Substitutions in a minibinder against a YncE family protein

The target is a YncE family protein, with this sequence: MHLVPVTPPAHVQTLSHFDYVATDAERRRVYAAHTGSNALLIVNADTGAVLGQVDVGPLHGVAVDPQSGHVYTGDGEARTVSEVDPAGRTVVRSADVDGKVDAIAYDPALHRVYADEDDGSRIFVVDTQTMKQIGTIKIPGHKPEYLAVDPETHDVYQNIDNLAEVAVIDAGEMKVKRTFQTPDIKHNHPLQFDATYHILLVGGKNGVMASYSRDGRLLGKAAIPAGTDQCDFDQGTHSLACAASGKITVLKLSSNGQLTAVAQMDAAEGVHTLAFDGKTGNIWIVWAQTDGDFIQQLSLAP

Our starting binder, the first reference, is: SKRERIKAVIEEKLGEKDSDFAEDAHDDAEFILDEMAENGVSVEDSARFLSKDLGGGDVEVLADLLREAYKVYQE

Backbone model:
């Protein structure tokens, strides 16, 4: 398989960088954290046209509620989690939290956003029905990176950069109940969960992606770009895409945990974040260069 | 701390303070400095890698940045 451009690079804005990207496959939207412009960027997932933005602060994390179409943002130094209505282009509500926010994960069944502290040792728990912080979870270490919710058990898995480990959090007690080590991974960043196979995907900047069972048993490993900070996972195809330093790798996950590289591409310099469109299987990339900010759609071609 | 001193070197060399660009460069540098120390990756190859990951930048400026940061790293 090969990654093939669907669109040419489209210029979106000047003078910023991007963090997390998310999609709403049903509503045909791409949402990008345009951190340097303090805004959630809204893009048409069929055309690539920029539709507008919502000012929320220097955001990092983005999570979509597929039922309502609302978007939760982790607003960085603004110390809030916002609920955004992208159709109305408004902030519906914001929750104040006790620190700087980086990545977020959403549990729709428990009505919770988990927001990890940027370069800290906490996760802030926000109740999305009230939009108030209802708890704080202490984690080991002080560089929490990406995190994910297991929708069956409601456990939260937290990648920890400076300890080469994953914390497993009990949602009911709002406490870490165990950790497991990831000794083949250095500078842990991306973490994804396959909700069908019940497999964790844990990676790091040393260019290793590893798959683990819920209890931390190593199942498989594959190479990803060195320097990888962010990946995205398509639940429907069991595909993982990772980007760093203008390189993209796509892996396929099997039900036994095996990871297989199925595509690689040299993309523009600065490409390090991406998201799958679950409707098409295509990948949206965003990046910043010294002379501008860009967006592009890629397809996986046989 | 050593980490904060490395961050300060990066901010000075980039001419930026408390910017998202400098934060990204610092995070990349932590990984790159480990690779230089552990695997002997040259400063020149490291600067080219950093330039590509940041979406550009003068490789000579980034090499000088990494040399100064590596001095602090080795203390």

Every structure and outcome here is a computed prediction, and none has been confirmed by experiment.

Trial 1. We begin with alanine in place of both Asp24 and Lys52. This binder is predicted to bind more weakly than the reference. Asp24, in helix 2, only grazes target His17, but Lys52, in helix 3, lies against target Glu269 and shares a backbone hydrogen bond with Gly270. The variant cannot be placed reliably. Losing the lysine's packing may matter, though the substitutions are not tested separately.

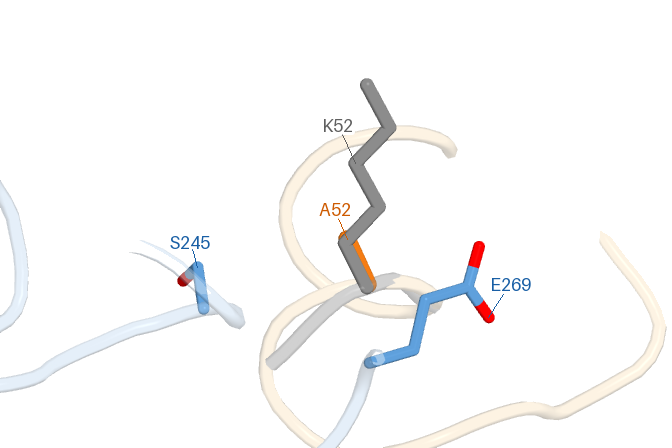
Alanine in place of Lys52, overlaid on the reference pose, with the old side chain gray, the new one orange, and target Ser245 and Glu269 blue. Here and below, any dashes link polar atoms that lie close in one sampled model; the discussion ignores those that don't recur across predictions.

Trial 2. Carrying glutamine in place of Asp28 and isoleucine in place of Leu54, the modelled complex appears more stable than the reference. In helix 2, Asp28 forms a salt bridge with target Lys205. The longer, neutral glutamine lies along that lysine, hydrogen-bonding to it and to the target's Gly227 backbone. Position 54 remains peripheral, while binder Lys52 gains contact with target Ser245. Either substitution could be responsible, and both enter the reference.

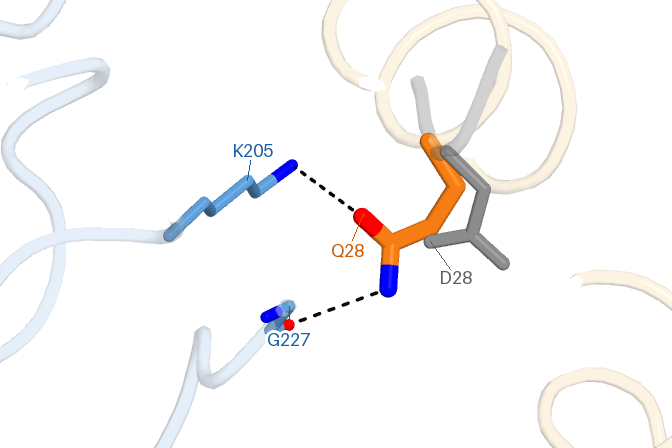
Glutamine in place of Asp28, with target Lys205 and Gly227.

Trial 3. Against the target, the variant with leucine in place of Phe49 is predicted to perform far worse than the reference. Phe49, in helix 3, rests on target Ala226 and Ser245; with leucine, no dependable binding arrangement emerges. Both are hydrophobic, so the ring's size and flatness probably matter.

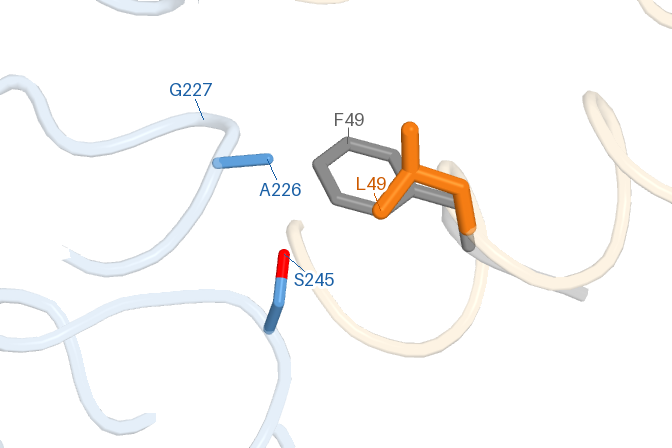
Leucine in place of Phe49, with target Ala226, Gly227 and Ser245.

Trial 4. With alanine in place of Asp20, the binder's predicted hold on the target tightens. The aspartate, early in helix 2, only brushes target Thr35. Alanine settles against target Ser16, and binder Phe21 gains packing with target Thr290. A small, uncharged side chain may let this end sit closer. We keep it.

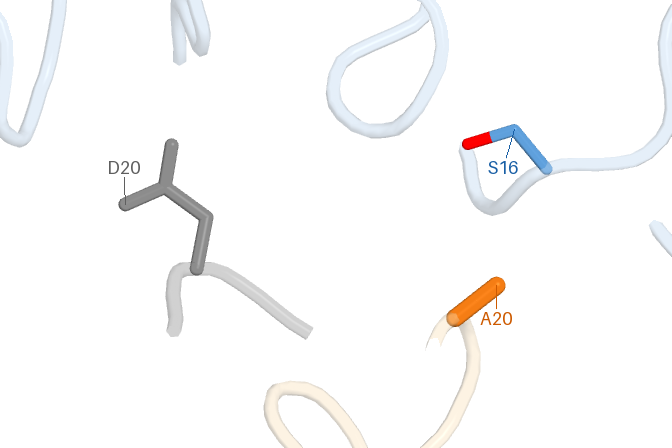
Alanine in place of Asp20 beside target Ser16, with the old binder overlaid on the new pose.

Trial 5. Serine in place of Asp24, with leucine in place of Gly55, is likely a large setback. In the current reference, Asp24 rests against target His17, and Gly55, in a loop, shares a backbone hydrogen bond with target Thr290. The variant's placement is uncertain. Leucine may disturb a loop shape that glycine allows, but serine could also contribute.

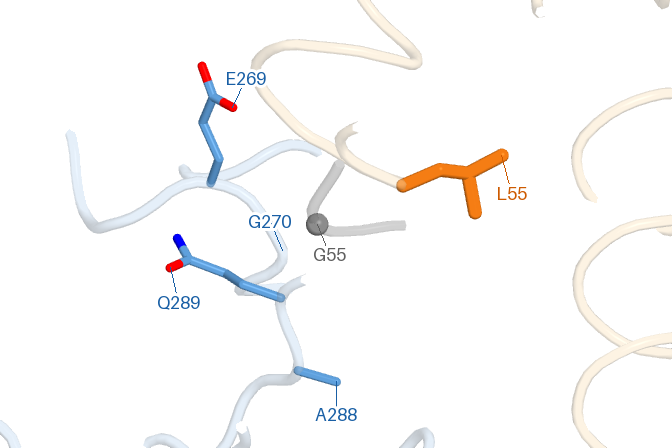
Leucine in place of Gly55, overlaid on the reference pose, with target Glu269, Gly270, Ala288 and Gln289.

Trial 6. Next we evaluate leucine in place of Gly56. This binder is predicted to bind far more weakly than the reference. The loop glycine hardly reaches target Thr290, yet the variant finds no convincing position on the target. So faint a contact does not explain the loss.

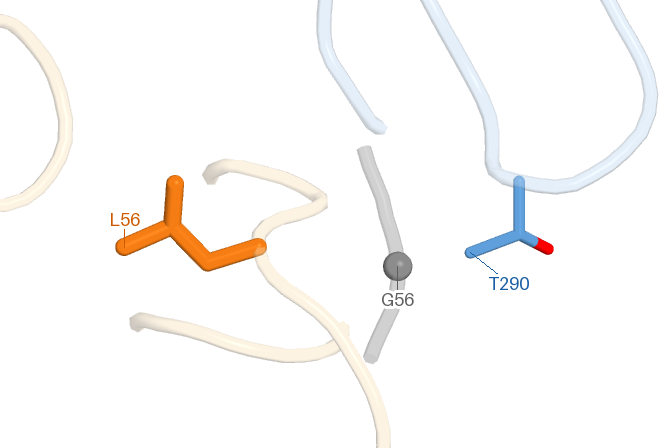
Leucine in place of Gly56, overlaid on the reference pose, with target Thr290.

Trial 7. Carrying tyrosine in place of both Arg3 and Gly57, the computed complex appears less stable than the reference. Arg3, in helix 1, forms a salt bridge with target Asp119 and a hydrogen bond with His142; uncharged tyrosine makes no lasting contact. Loop position 57 skims target Thr290 either way, and binder Lys52 loses its packing against target Glu269. Removing the arginine is the likelier cause, though it is not isolated.

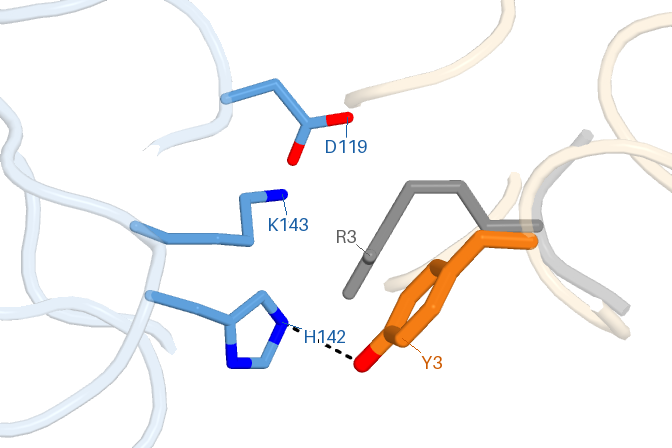
Tyrosine in place of Arg3, with target Asp119, His142 and Lys143.

Trial 8. The variant with serine in place of Phe31 and tyrosine in place of Lys52 is expected to perform far worse than the reference. Phe31, in helix 2, covers target His187, Lys205 and Gly227, while Lys52 lies against target Ser245 and Glu269. No trustworthy complex results. Serine is probably too small to replace the ring, but the tyrosine may share the blame.

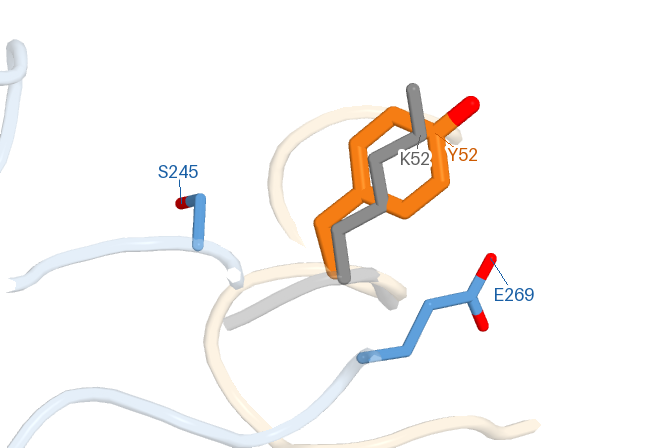
Tyrosine in place of Lys52, overlaid on the reference pose, with target Ser245 and Glu269.

Trial 9. With glutamate in place of Phe21 and asparagine in place of Gln28, the predicted hold loosens greatly. In helix 2, Phe21 sits against target Ala288, Gln289 and Thr290, and Gln28 reaches target Lys205 and Gly227. The new contacts cannot be read with confidence. Trading a ring for a charge could hurt, as could shortening the amide's reach.

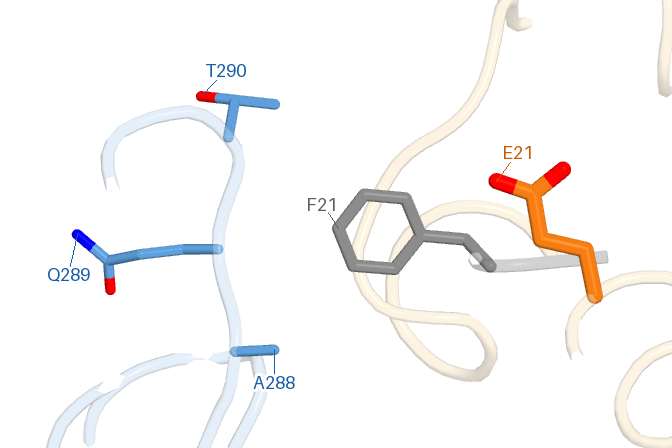
Glutamate in place of Phe21, with target Ala288, Gln289 and Thr290.

Trial 10. Glutamine in place of Glu23 is likely a setback. This helix 2 glutamate grazes target His17 and His60, whereas glutamine grazes target Asp118. Binder Phe21 also loses packing against target Ala288 and Thr290, which may outweigh any relief as binder Asp27 moves away from the similarly charged target Asp229.

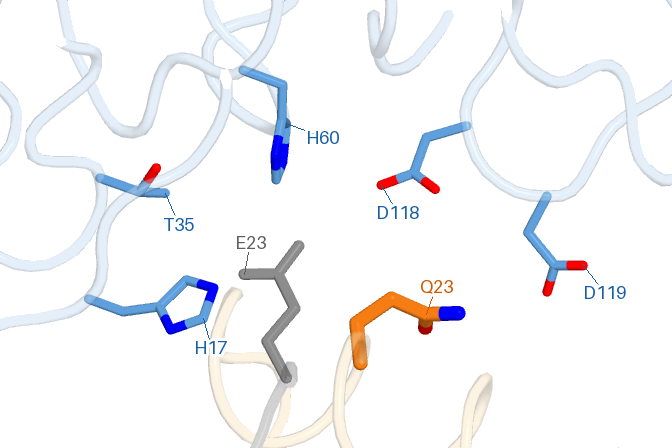
Glutamine in place of Glu23, with target His17, Thr35, His60, Asp118 and Asp119.

Trial 11. Now we evaluate isoleucine in place of Asp27. Predicted binding is far weaker than for the reference. Asp27, in helix 2, makes a backbone hydrogen bond to target Lys205 and sits near target Asp229. Removing a like charge might seem helpful, yet the variant has no reliable placement. The contacts leave this unexplained, although a branched hydrophobic side chain may suit these polar surroundings poorly.

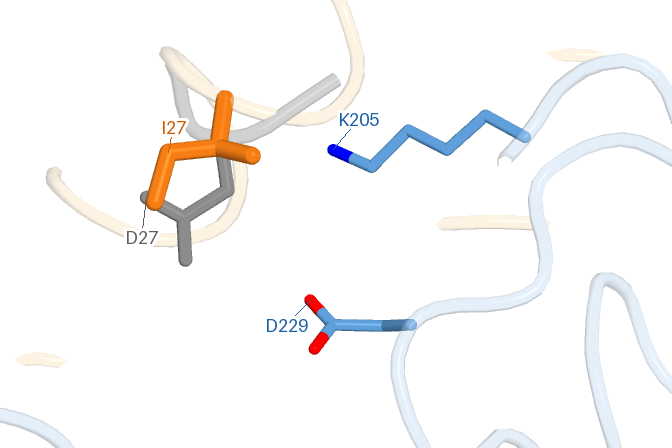
Isoleucine in place of Asp27, overlaid on the reference pose, with target Lys205 and Asp229.

Trial 12. Carrying arginine in place of Phe31 and tyrosine in place of Phe49, the modelled complex appears far less stable than the reference. The original rings pack around target His187 and Ala226 respectively, and the variant's position is unclear. These patches may not accommodate an added charge or hydroxyl; we cannot tell which matters more.

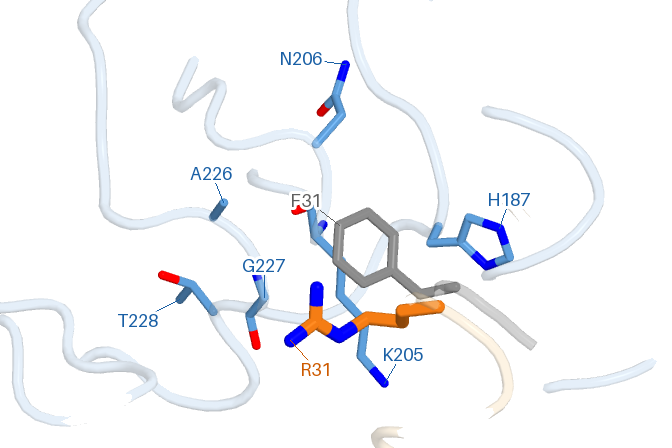
Arginine in place of Phe31, overlaid on the reference pose, with target His187, Lys205, Asn206, Ala226, Gly227 and Thr228.

Trial 13. Against the target, the variant with tyrosine in place of Asp18 is predicted to perform better than the reference. This loop aspartate has no consistent partner, and the larger tyrosine just reaches target Thr290. That light touch hardly explains the gain. Tyr18 joins the reference.

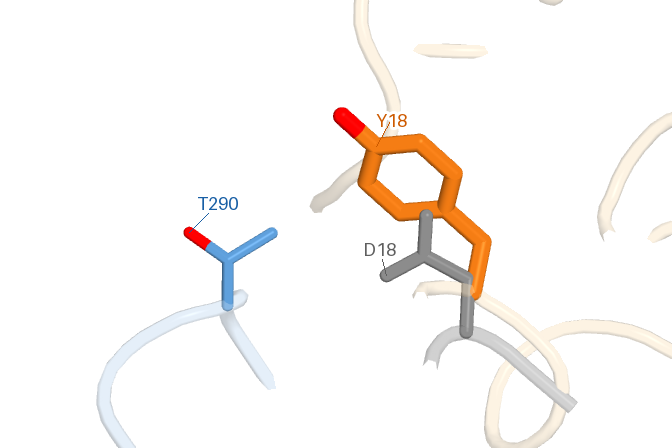
Tyrosine in place of Asp18, with target Thr290.

Trial 14. With valine in place of Asp53 and leucine in place of Gly56, the predicted hold tightens. In helix 3, valine gives up hydrogen bonds to target Ser245 and His272 but still rests against Ser245, perhaps avoiding the cost of burying a charge. Leu56 only skims target Thr290, with which binder Gly55 gains a backbone hydrogen bond. The same leucine fares badly alone in trial 6, so its effect seems to depend on the surrounding sequence. Both substitutions carry forward.

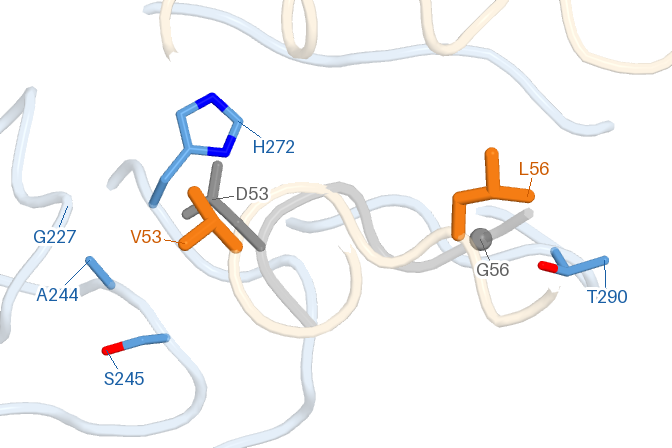
Valine in place of Asp53 and leucine in place of Gly56, with target Gly227, Ala244, Ser245, His272 and Thr290.

Trial 15. Methionine in place of Val53 is likely a setback. The longer side chain reaches target Gly227 as well as Ser245, but binder Gln28 loses its hydrogen bond to Gly227 and its packing against target Lys205. Methionine may be crowding the glutamine out.

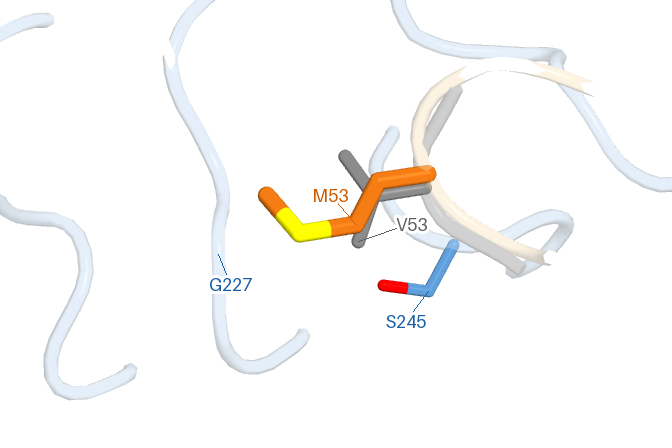
Methionine in place of Val53, with target Gly227 and Ser245.

Trial 16. We evaluate tyrosine in place of Lys7. This binder is predicted to bind about as strongly as the reference. The helix 1 lysine's salt bridge with target Asp119 gives way to glancing contacts with Asp119 and Lys143. That bridge seems dispensable, perhaps because binder Arg3 engages the same aspartate. The reference keeps Lys7.

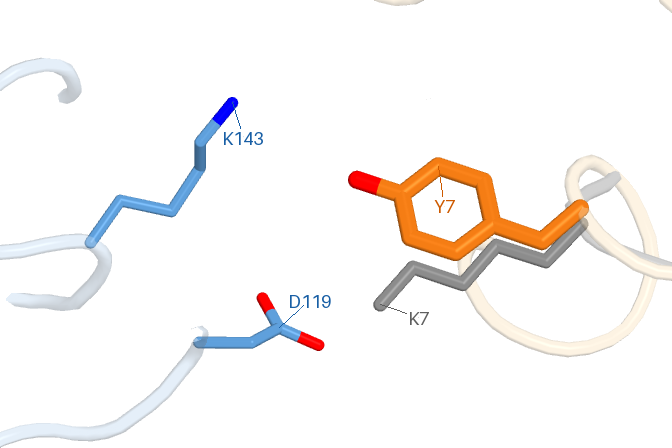
Tyrosine in place of Lys7, with target Asp119 and Lys143.

The best design overall comes from trial 14, carries Tyr18, Ala20, Gln28, Val53, Ile54 and Leu56, and is predicted to perform far better than the start: SKRERIKAVIEEKLGEKYSAFAEDAHDQAEFILDEMAENGVSVEDSARFLSKVIGLGDVEVLADLLREAYKVYQE

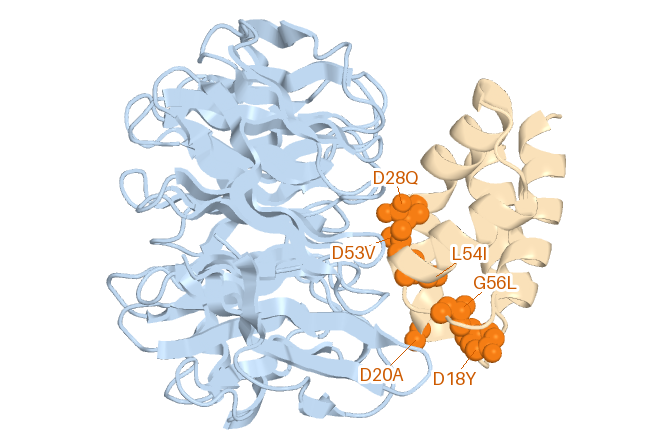
The whole final complex, with the target pale blue, the binder pale orange, and side chains that differ from the start as orange spheres.

So what does this target want from a binder? The predictions favor phenylalanine at positions 21, 31 and 49, packing near target Gln289, His187 and Ala226 respectively, although only position 49 is tested alone. They favor compact, nonpolar side chains at 20 and 53, tyrosine at 18, and a glutamine at 28 that reaches the target's Gly227 backbone. The favored designs also retain Arg3 opposite target Asp119, acidic residues at 23 and 27, and Lys52 and Gly55, whose backbones pair with the target's. Much of this evidence comes from paired substitutions.

The predictions argue against replacing the rings, putting isoleucine at 27 or lengthening the side chain at 53, and they suggest caution with bulk in the glycine-rich loop, where the same substitution appears in both a far worse design and the best one.